The target is the phage ABA sandwich domain-containing protein from the Bacillus cereus group.

Target sequence: MNNNSINQLLAEKVMGWHLRKLEHVDAWIDEQGNWILKQMWKPTTNIQDAWLVLEKFDFANVERVTGYGDFYKVNLSVPELDGTYSEVEVKSTTAPMAICMAALKSIEEAI

Starting nanobody, numbered sequentially along the chain: QVQLVESGGGSVQAGGSLRLSCVASGDLDLFEAVGWFRQAPGKEREGVAALKYLSGSTYYADSVKGRFTVSLDNAKNTVYLQMNSLKPEDTALYYCAAKEFPPYGYPGDEGNYYWGQGTQVTVSA

All structures and binding outcomes described here are computational estimates, and none has been measured.

The first design, Phe101Trp in CDR3, is a predicted gain for binding. Phenylalanine rests against the target's Met1, Leu9, Ile107 and Glu108; tryptophan gives up Met1, keeps the others and reaches target Lys13 and Leu104. The larger ring probably covers this mostly aliphatic surface more fully. This variant becomes the working design.

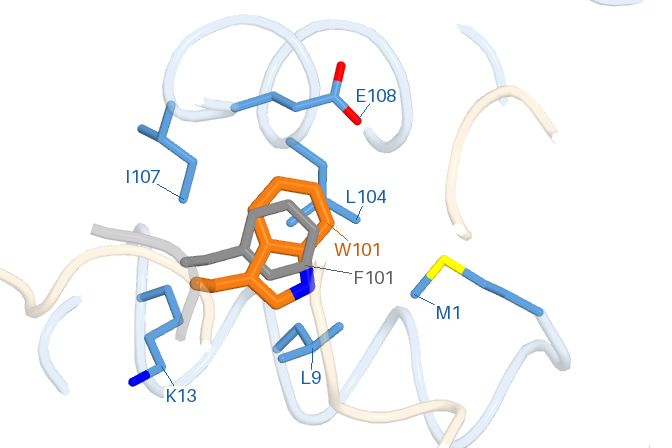
Phe101Trp, with the old side chain gray, the new one orange, and target residues including Leu9, Lys13 and Leu104 blue. The close-ups each come from a single predicted structure, whose polar contacts are dashed; only those that persist from model to model count as bonds in the text.

Combining Leu54Ser in CDR2 with Glu110Leu in CDR3 amounts to a large predicted setback. Binder Leu54 had lain against target Met101, Leu104, Lys105 and Glu108, and binder Glu110 beside the like-charged target Glu109. The variant cannot be placed reliably on the target. Losing the leucine's hydrophobic contact is a plausible cause, although the mutations are not separated, and neither is kept.

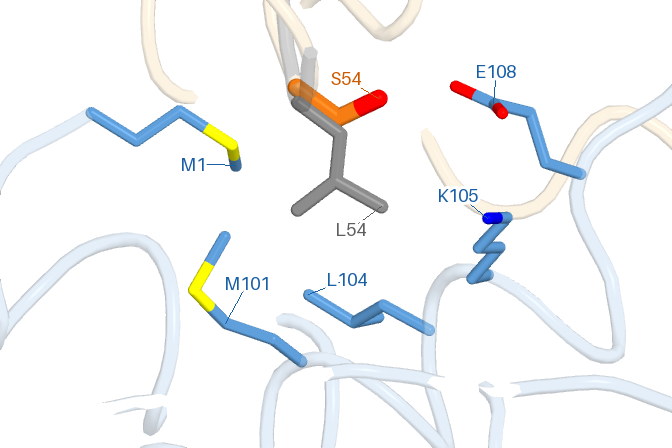
Leu54Ser, overlaid on the earlier pose, with target Met101, Leu104 and Lys105.

Against the working design, Tyr53Thr in CDR2 with Tyr104Leu in CDR3 is predicted to bind better. Binder Tyr104 had only grazed target Lys13, Val14 and Lys56, whereas leucine settles against target Val14, Phe57 and Ile107 and makes a main-chain hydrogen bond with the Lys13 backbone. Thr53 retains little of tyrosine's contact with target Met1, and binder Leu54 leaves target Lys105. Leucine may suit the hydrophobic patch better, but the credit belongs to the pair, and both are carried forward.

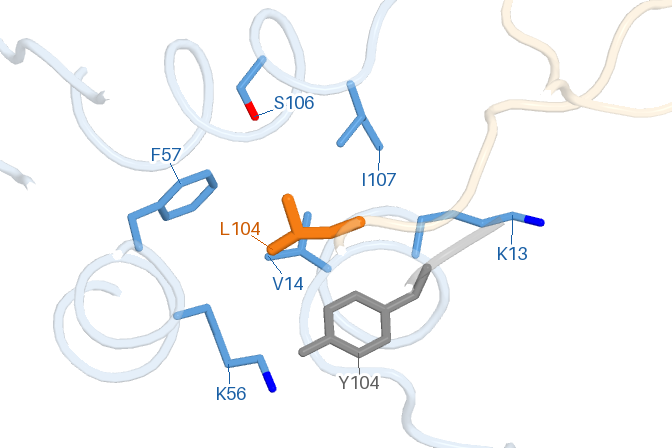
Tyr104Leu, with the old binder overlaid on the new pose, near target Lys13, Val14, Phe57 and Ile107.

The Gly108Tyr variant, in CDR3, is modelled as about as good a binder as the working design. Tyrosine leans on target Leu81, which glycine scarcely reached, but the added contact brings no evident benefit and glycine stays.

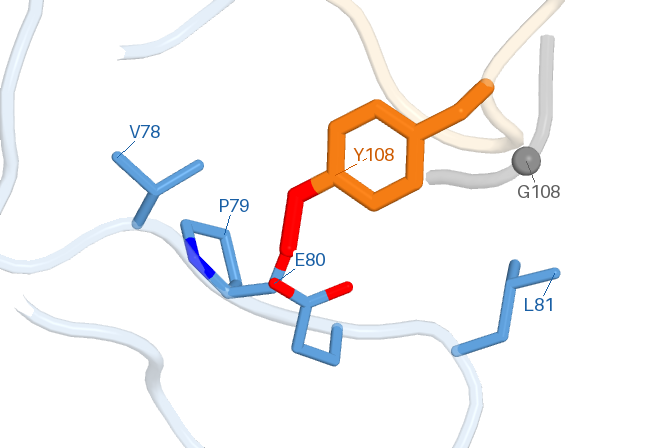
Gly108Tyr with target Pro79, Glu80 and Leu81.

The CDR3 design carrying Leu104Met and Pro107Phe shows essentially unchanged predicted binding. Methionine preserves leucine's interactions and adds target Lys56, while phenylalanine meets target Pro79, Glu80 and Leu81 as proline did. Binder Leu54 regains target Lys105, but binder Gly111 loses its backbone hydrogen bond to target Glu109. Both sites appear to tolerate other hydrophobic residues, though neither mutation is adopted.

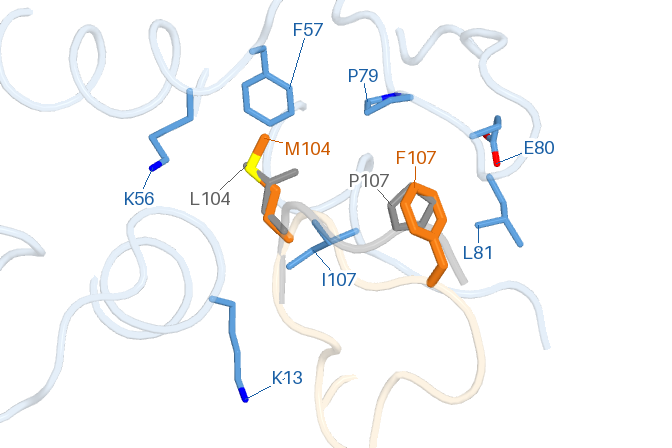
Leu104Met and Pro107Phe with target Lys56, Phe57, Pro79 and Leu81.

Asp29Val in CDR1 with Gly108Val in CDR3 is likely detrimental to binding. Asp29 had touched target Met1 and hydrogen-bonded to target Ser5 and the Asn2 backbone. Valine's side chain cannot form these bonds and instead contacts target Ile6, while binder Asp27 takes up bonds to Asn2 and Ser5. Val108 meets target Glu109 as binder Glu110 withdraws from it, and binder Leu30 loses target Gln8. Removing the polar group at position 29 may be the cost, and the pair is dropped.

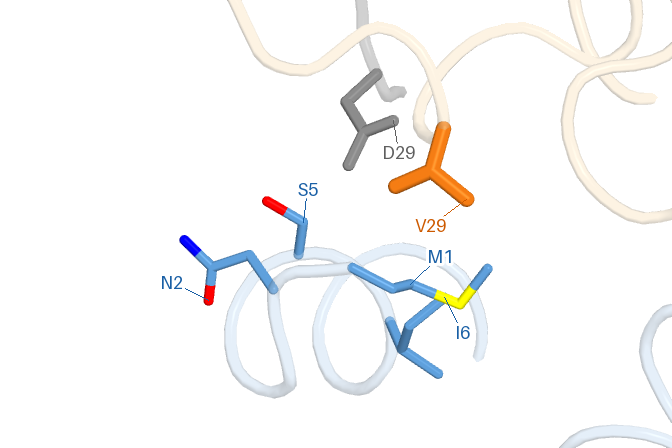
Asp29Val with target Met1, Asn2, Ser5 and Ile6.

Pro103Leu with Leu104Ile, both in CDR3, is predicted to be binding-neutral. Leu103 makes fuller contact with target Lys13 than proline did, and isoleucine reproduces the backbone bond and hydrophobic contacts at position 104. Target Glu109 loses both an unfavorable charge neighbor, binder Glu110, and its bond to binder Gly111. These effects may cancel, and the working design stands.

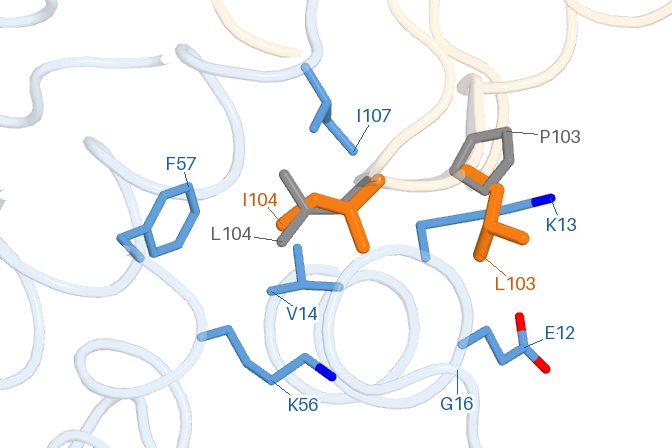
Pro103Leu and Leu104Ile with target Lys13, Val14, Phe57 and Ile107.

For Asp29Glu in CDR1 with Asp109Arg in CDR3, the computed result is an improvement. Glutamate still touches target Met1 and hydrogen-bonds to Asn2 and Ser5, and its longer chain now also lies against Ser5. Binder Asp109 had brushed target Glu109, while arginine finds no lasting partner. Better reach at position 29 or less negative charge near an acidic surface could be responsible. Both mutations enter the working design.

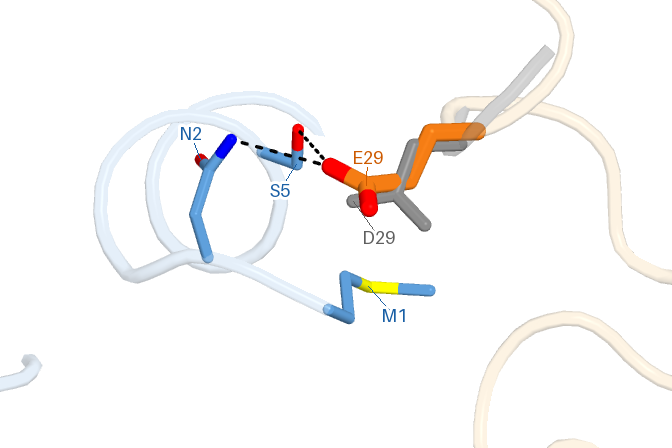
Asp29Glu with target Met1, Asn2 and Ser5.

Compared with this working design, Thr53Ile with Trp101Phe is expected to bind worse. Isoleucine restores contact with target Met1, but phenylalanine no longer reaches target Leu104, and binder Glu29 stops resting against target Ser5. The result agrees with the earlier, isolated preference for tryptophan, although Ile53 may contribute. Neither is retained.

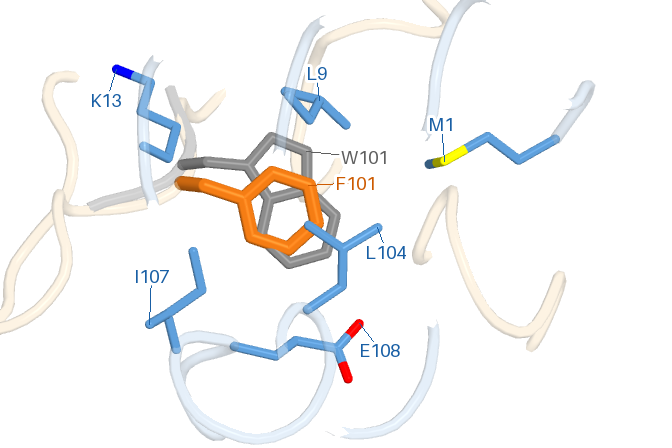
Trp101Phe with target Leu9, Lys13, Leu104 and Ile107.

The CDR3 variant with Glu100Met and Gly111Lys is modelled as a far worse binder than the working design. Glu100 had only skimmed target Lys13, while the Gly111 backbone bonded to target Glu109. Neither replacement holds a steady contact, and the nanobody shifts, separating its Pro102 from target Ile107 and its Pro107 from target Leu81. The original residues, which remain, may support the loop's shape.

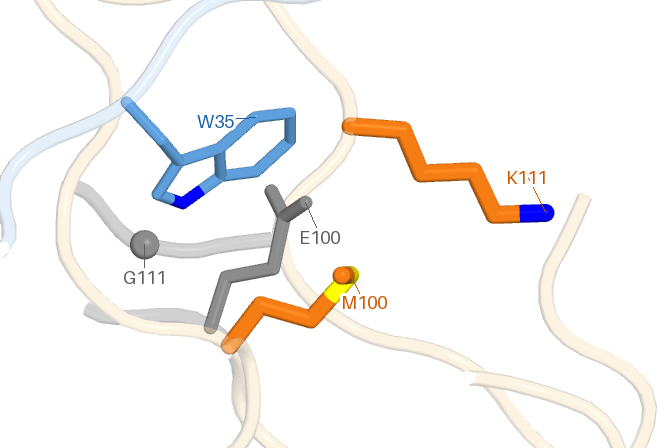
Glu100Met and Gly111Lys, with the old binder overlaid on the new pose, and target Trp35.

The Leu54Ile variant shows much poorer predicted binding and is set aside. Both isomers touch target Met1, Met101 and Leu104, so the local contacts do not explain the loss. Elsewhere, binder Ala50 gains target Ile111, but binder Glu29 loses its bond to target Asn2 and its packing against Ser5, and binder Gly111 its bond to target Glu109. Branching next to the backbone may alter how the nanobody sits.

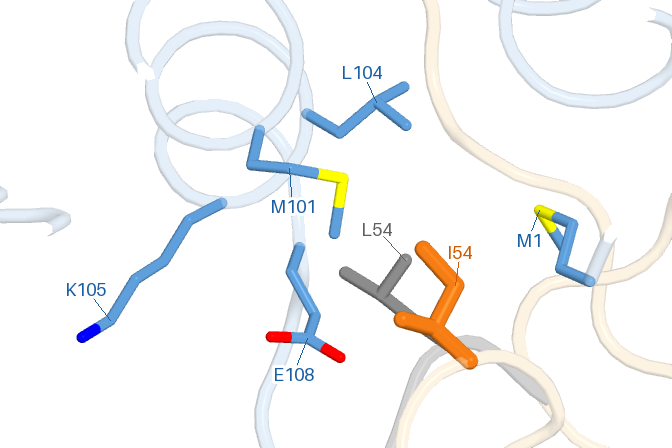
Leu54Ile with target Met1, Met101 and Leu104.

Trp101Arg with Pro102Asp is likely to be highly detrimental to binding. Tryptophan had covered the surface around target Leu9 and Leu104, and proline had met target Ile107 and Glu109. No dependable complex emerges, plausibly because charges replace nonpolar packing and aspartate would approach an acidic residue. The pair is discarded.

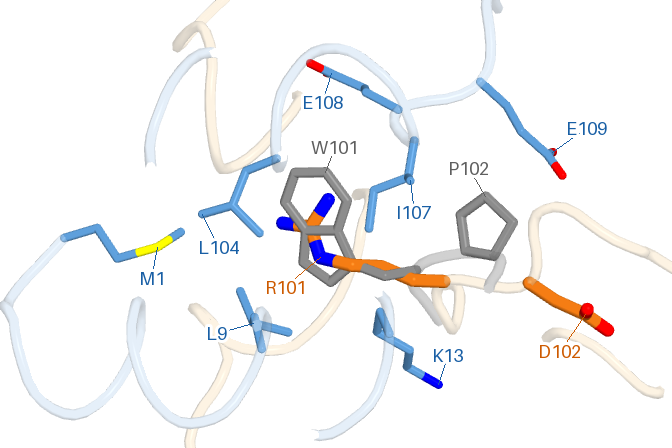
Trp101Arg and Pro102Asp with target Leu9, Leu104, Ile107 and Glu109.

Leu54Pro is a large predicted loss for binding, and leucine stays. The model finds no convincing arrangement to replace the one in which leucine meets target Met1, Met101 and Leu104. Proline is shorter and constrains the backbone, so it may both vacate this patch and distort CDR2.

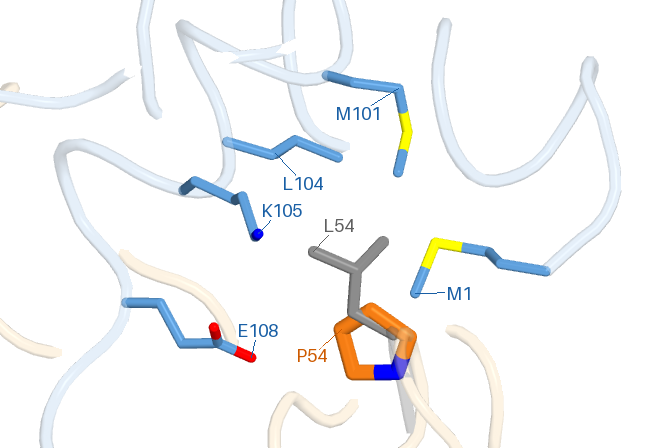
Leu54Pro, overlaid on the earlier pose, with target Met1, Met101 and Leu104.

For Lys52Ser in CDR2 with Trp101Leu, the prediction is a severe setback. Lys52 had run along target Glu108 and Ile111 and hydrogen-bonded to the Glu109 backbone. The variant's placement is uncertain, but serine presumably lacks that reach, and leucine offers less surface than tryptophan. Their effects cannot be separated, and neither is kept.

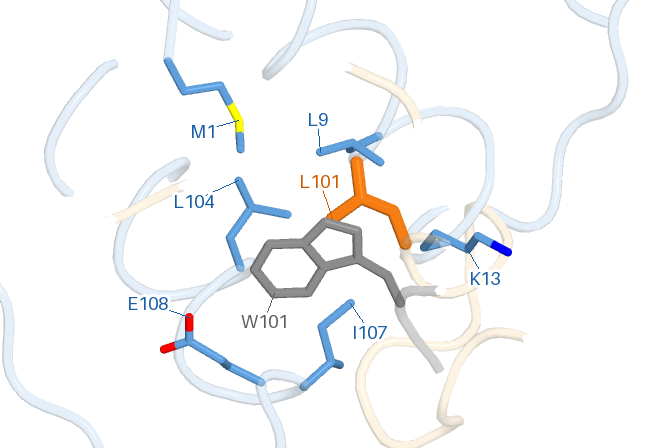
Trp101Leu, overlaid on the earlier pose, with target Leu9, Lys13 and Leu104.

Relative to the working design, Leu54Phe is predicted to bind worse. The ring keeps target Met1, Met101 and Leu104 and even adds Lys105. The penalty is milder than for isoleucine or proline, but it again suggests that shape matters here beyond hydrophobicity, and leucine is retained.

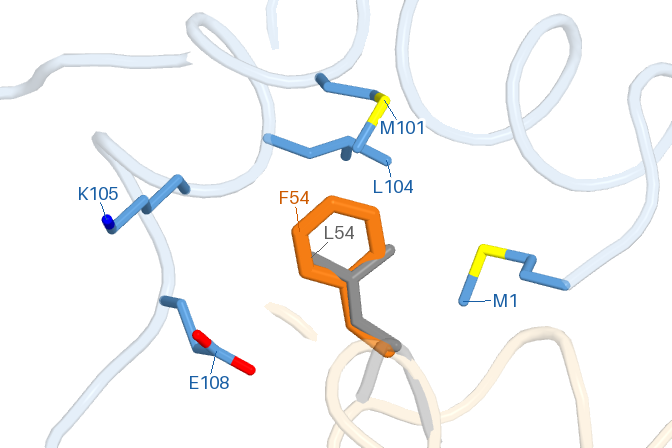
Leu54Phe with target Met1, Met101, Leu104 and Lys105.

The design with Ala33Pro in CDR1 and Pro102Leu in CDR3 is computed to be a far worse binder and is not adopted. Ala33 had made only glancing contact with target Ile111, while Pro102 sat against target Ile107 and Glu109. No trustworthy arrangement is obtained; adding one proline and removing another could reshape either loop.

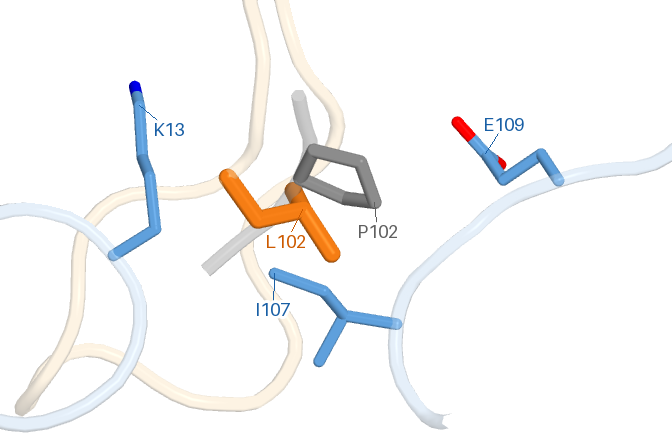
Pro102Leu, overlaid on the earlier pose, with target Lys13, Ile107 and Glu109.

The best design overall carries Asp29Glu, Tyr53Thr, Phe101Trp, Tyr104Leu and Asp109Arg. Its interface is modelled with confidence, and it is predicted to bind far better than the starting nanobody.

Final sequence: QVQLVESGGGSVQAGGSLRLSCVASGDLELFEAVGWFRQAPGKEREGVAALKTLSGSTYYADSVKGRFTVSLDNAKNTVYLQMNSLKPEDTALYYCAAKEWPPLGYPGREGNYYWGQGTQVTVSA

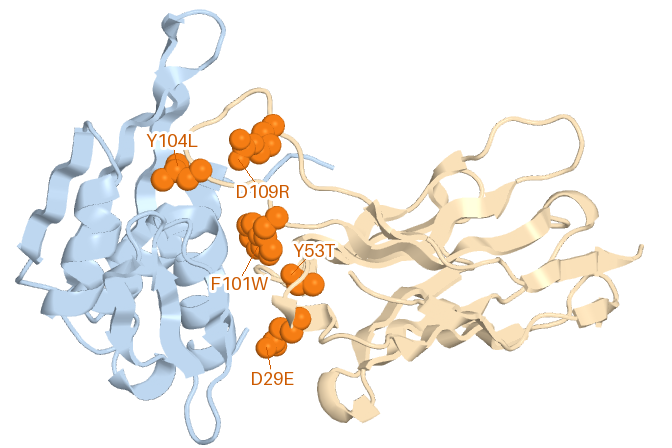
The final complex, with the target pale blue, the binder pale orange and the side chains that differ from the start as orange spheres.

The predictions favor a binder with closely fitted hydrophobic side chains: tryptophan at 101 against target Leu9, Leu104 and Ile107, leucine specifically at 54 against target Met1, Met101 and Leu104, and leucine or a similar aliphatic residue at 104 against target Val14 and Phe57. Around these, they favor a hydrogen-bonding carboxylate at 29 facing target Asn2 and Ser5, and keeping binder Lys52, Pro102 and Gly111 along the target's acidic C-terminal stretch, although this evidence comes from paired mutations. Extra bulk at binder positions 103, 107 and 108 brings no evident advantage. The changes to avoid are reshaping Leu54, shrinking Trp101, placing charges at 101 and 102 together, and disturbing residues likely to hold the loops in shape.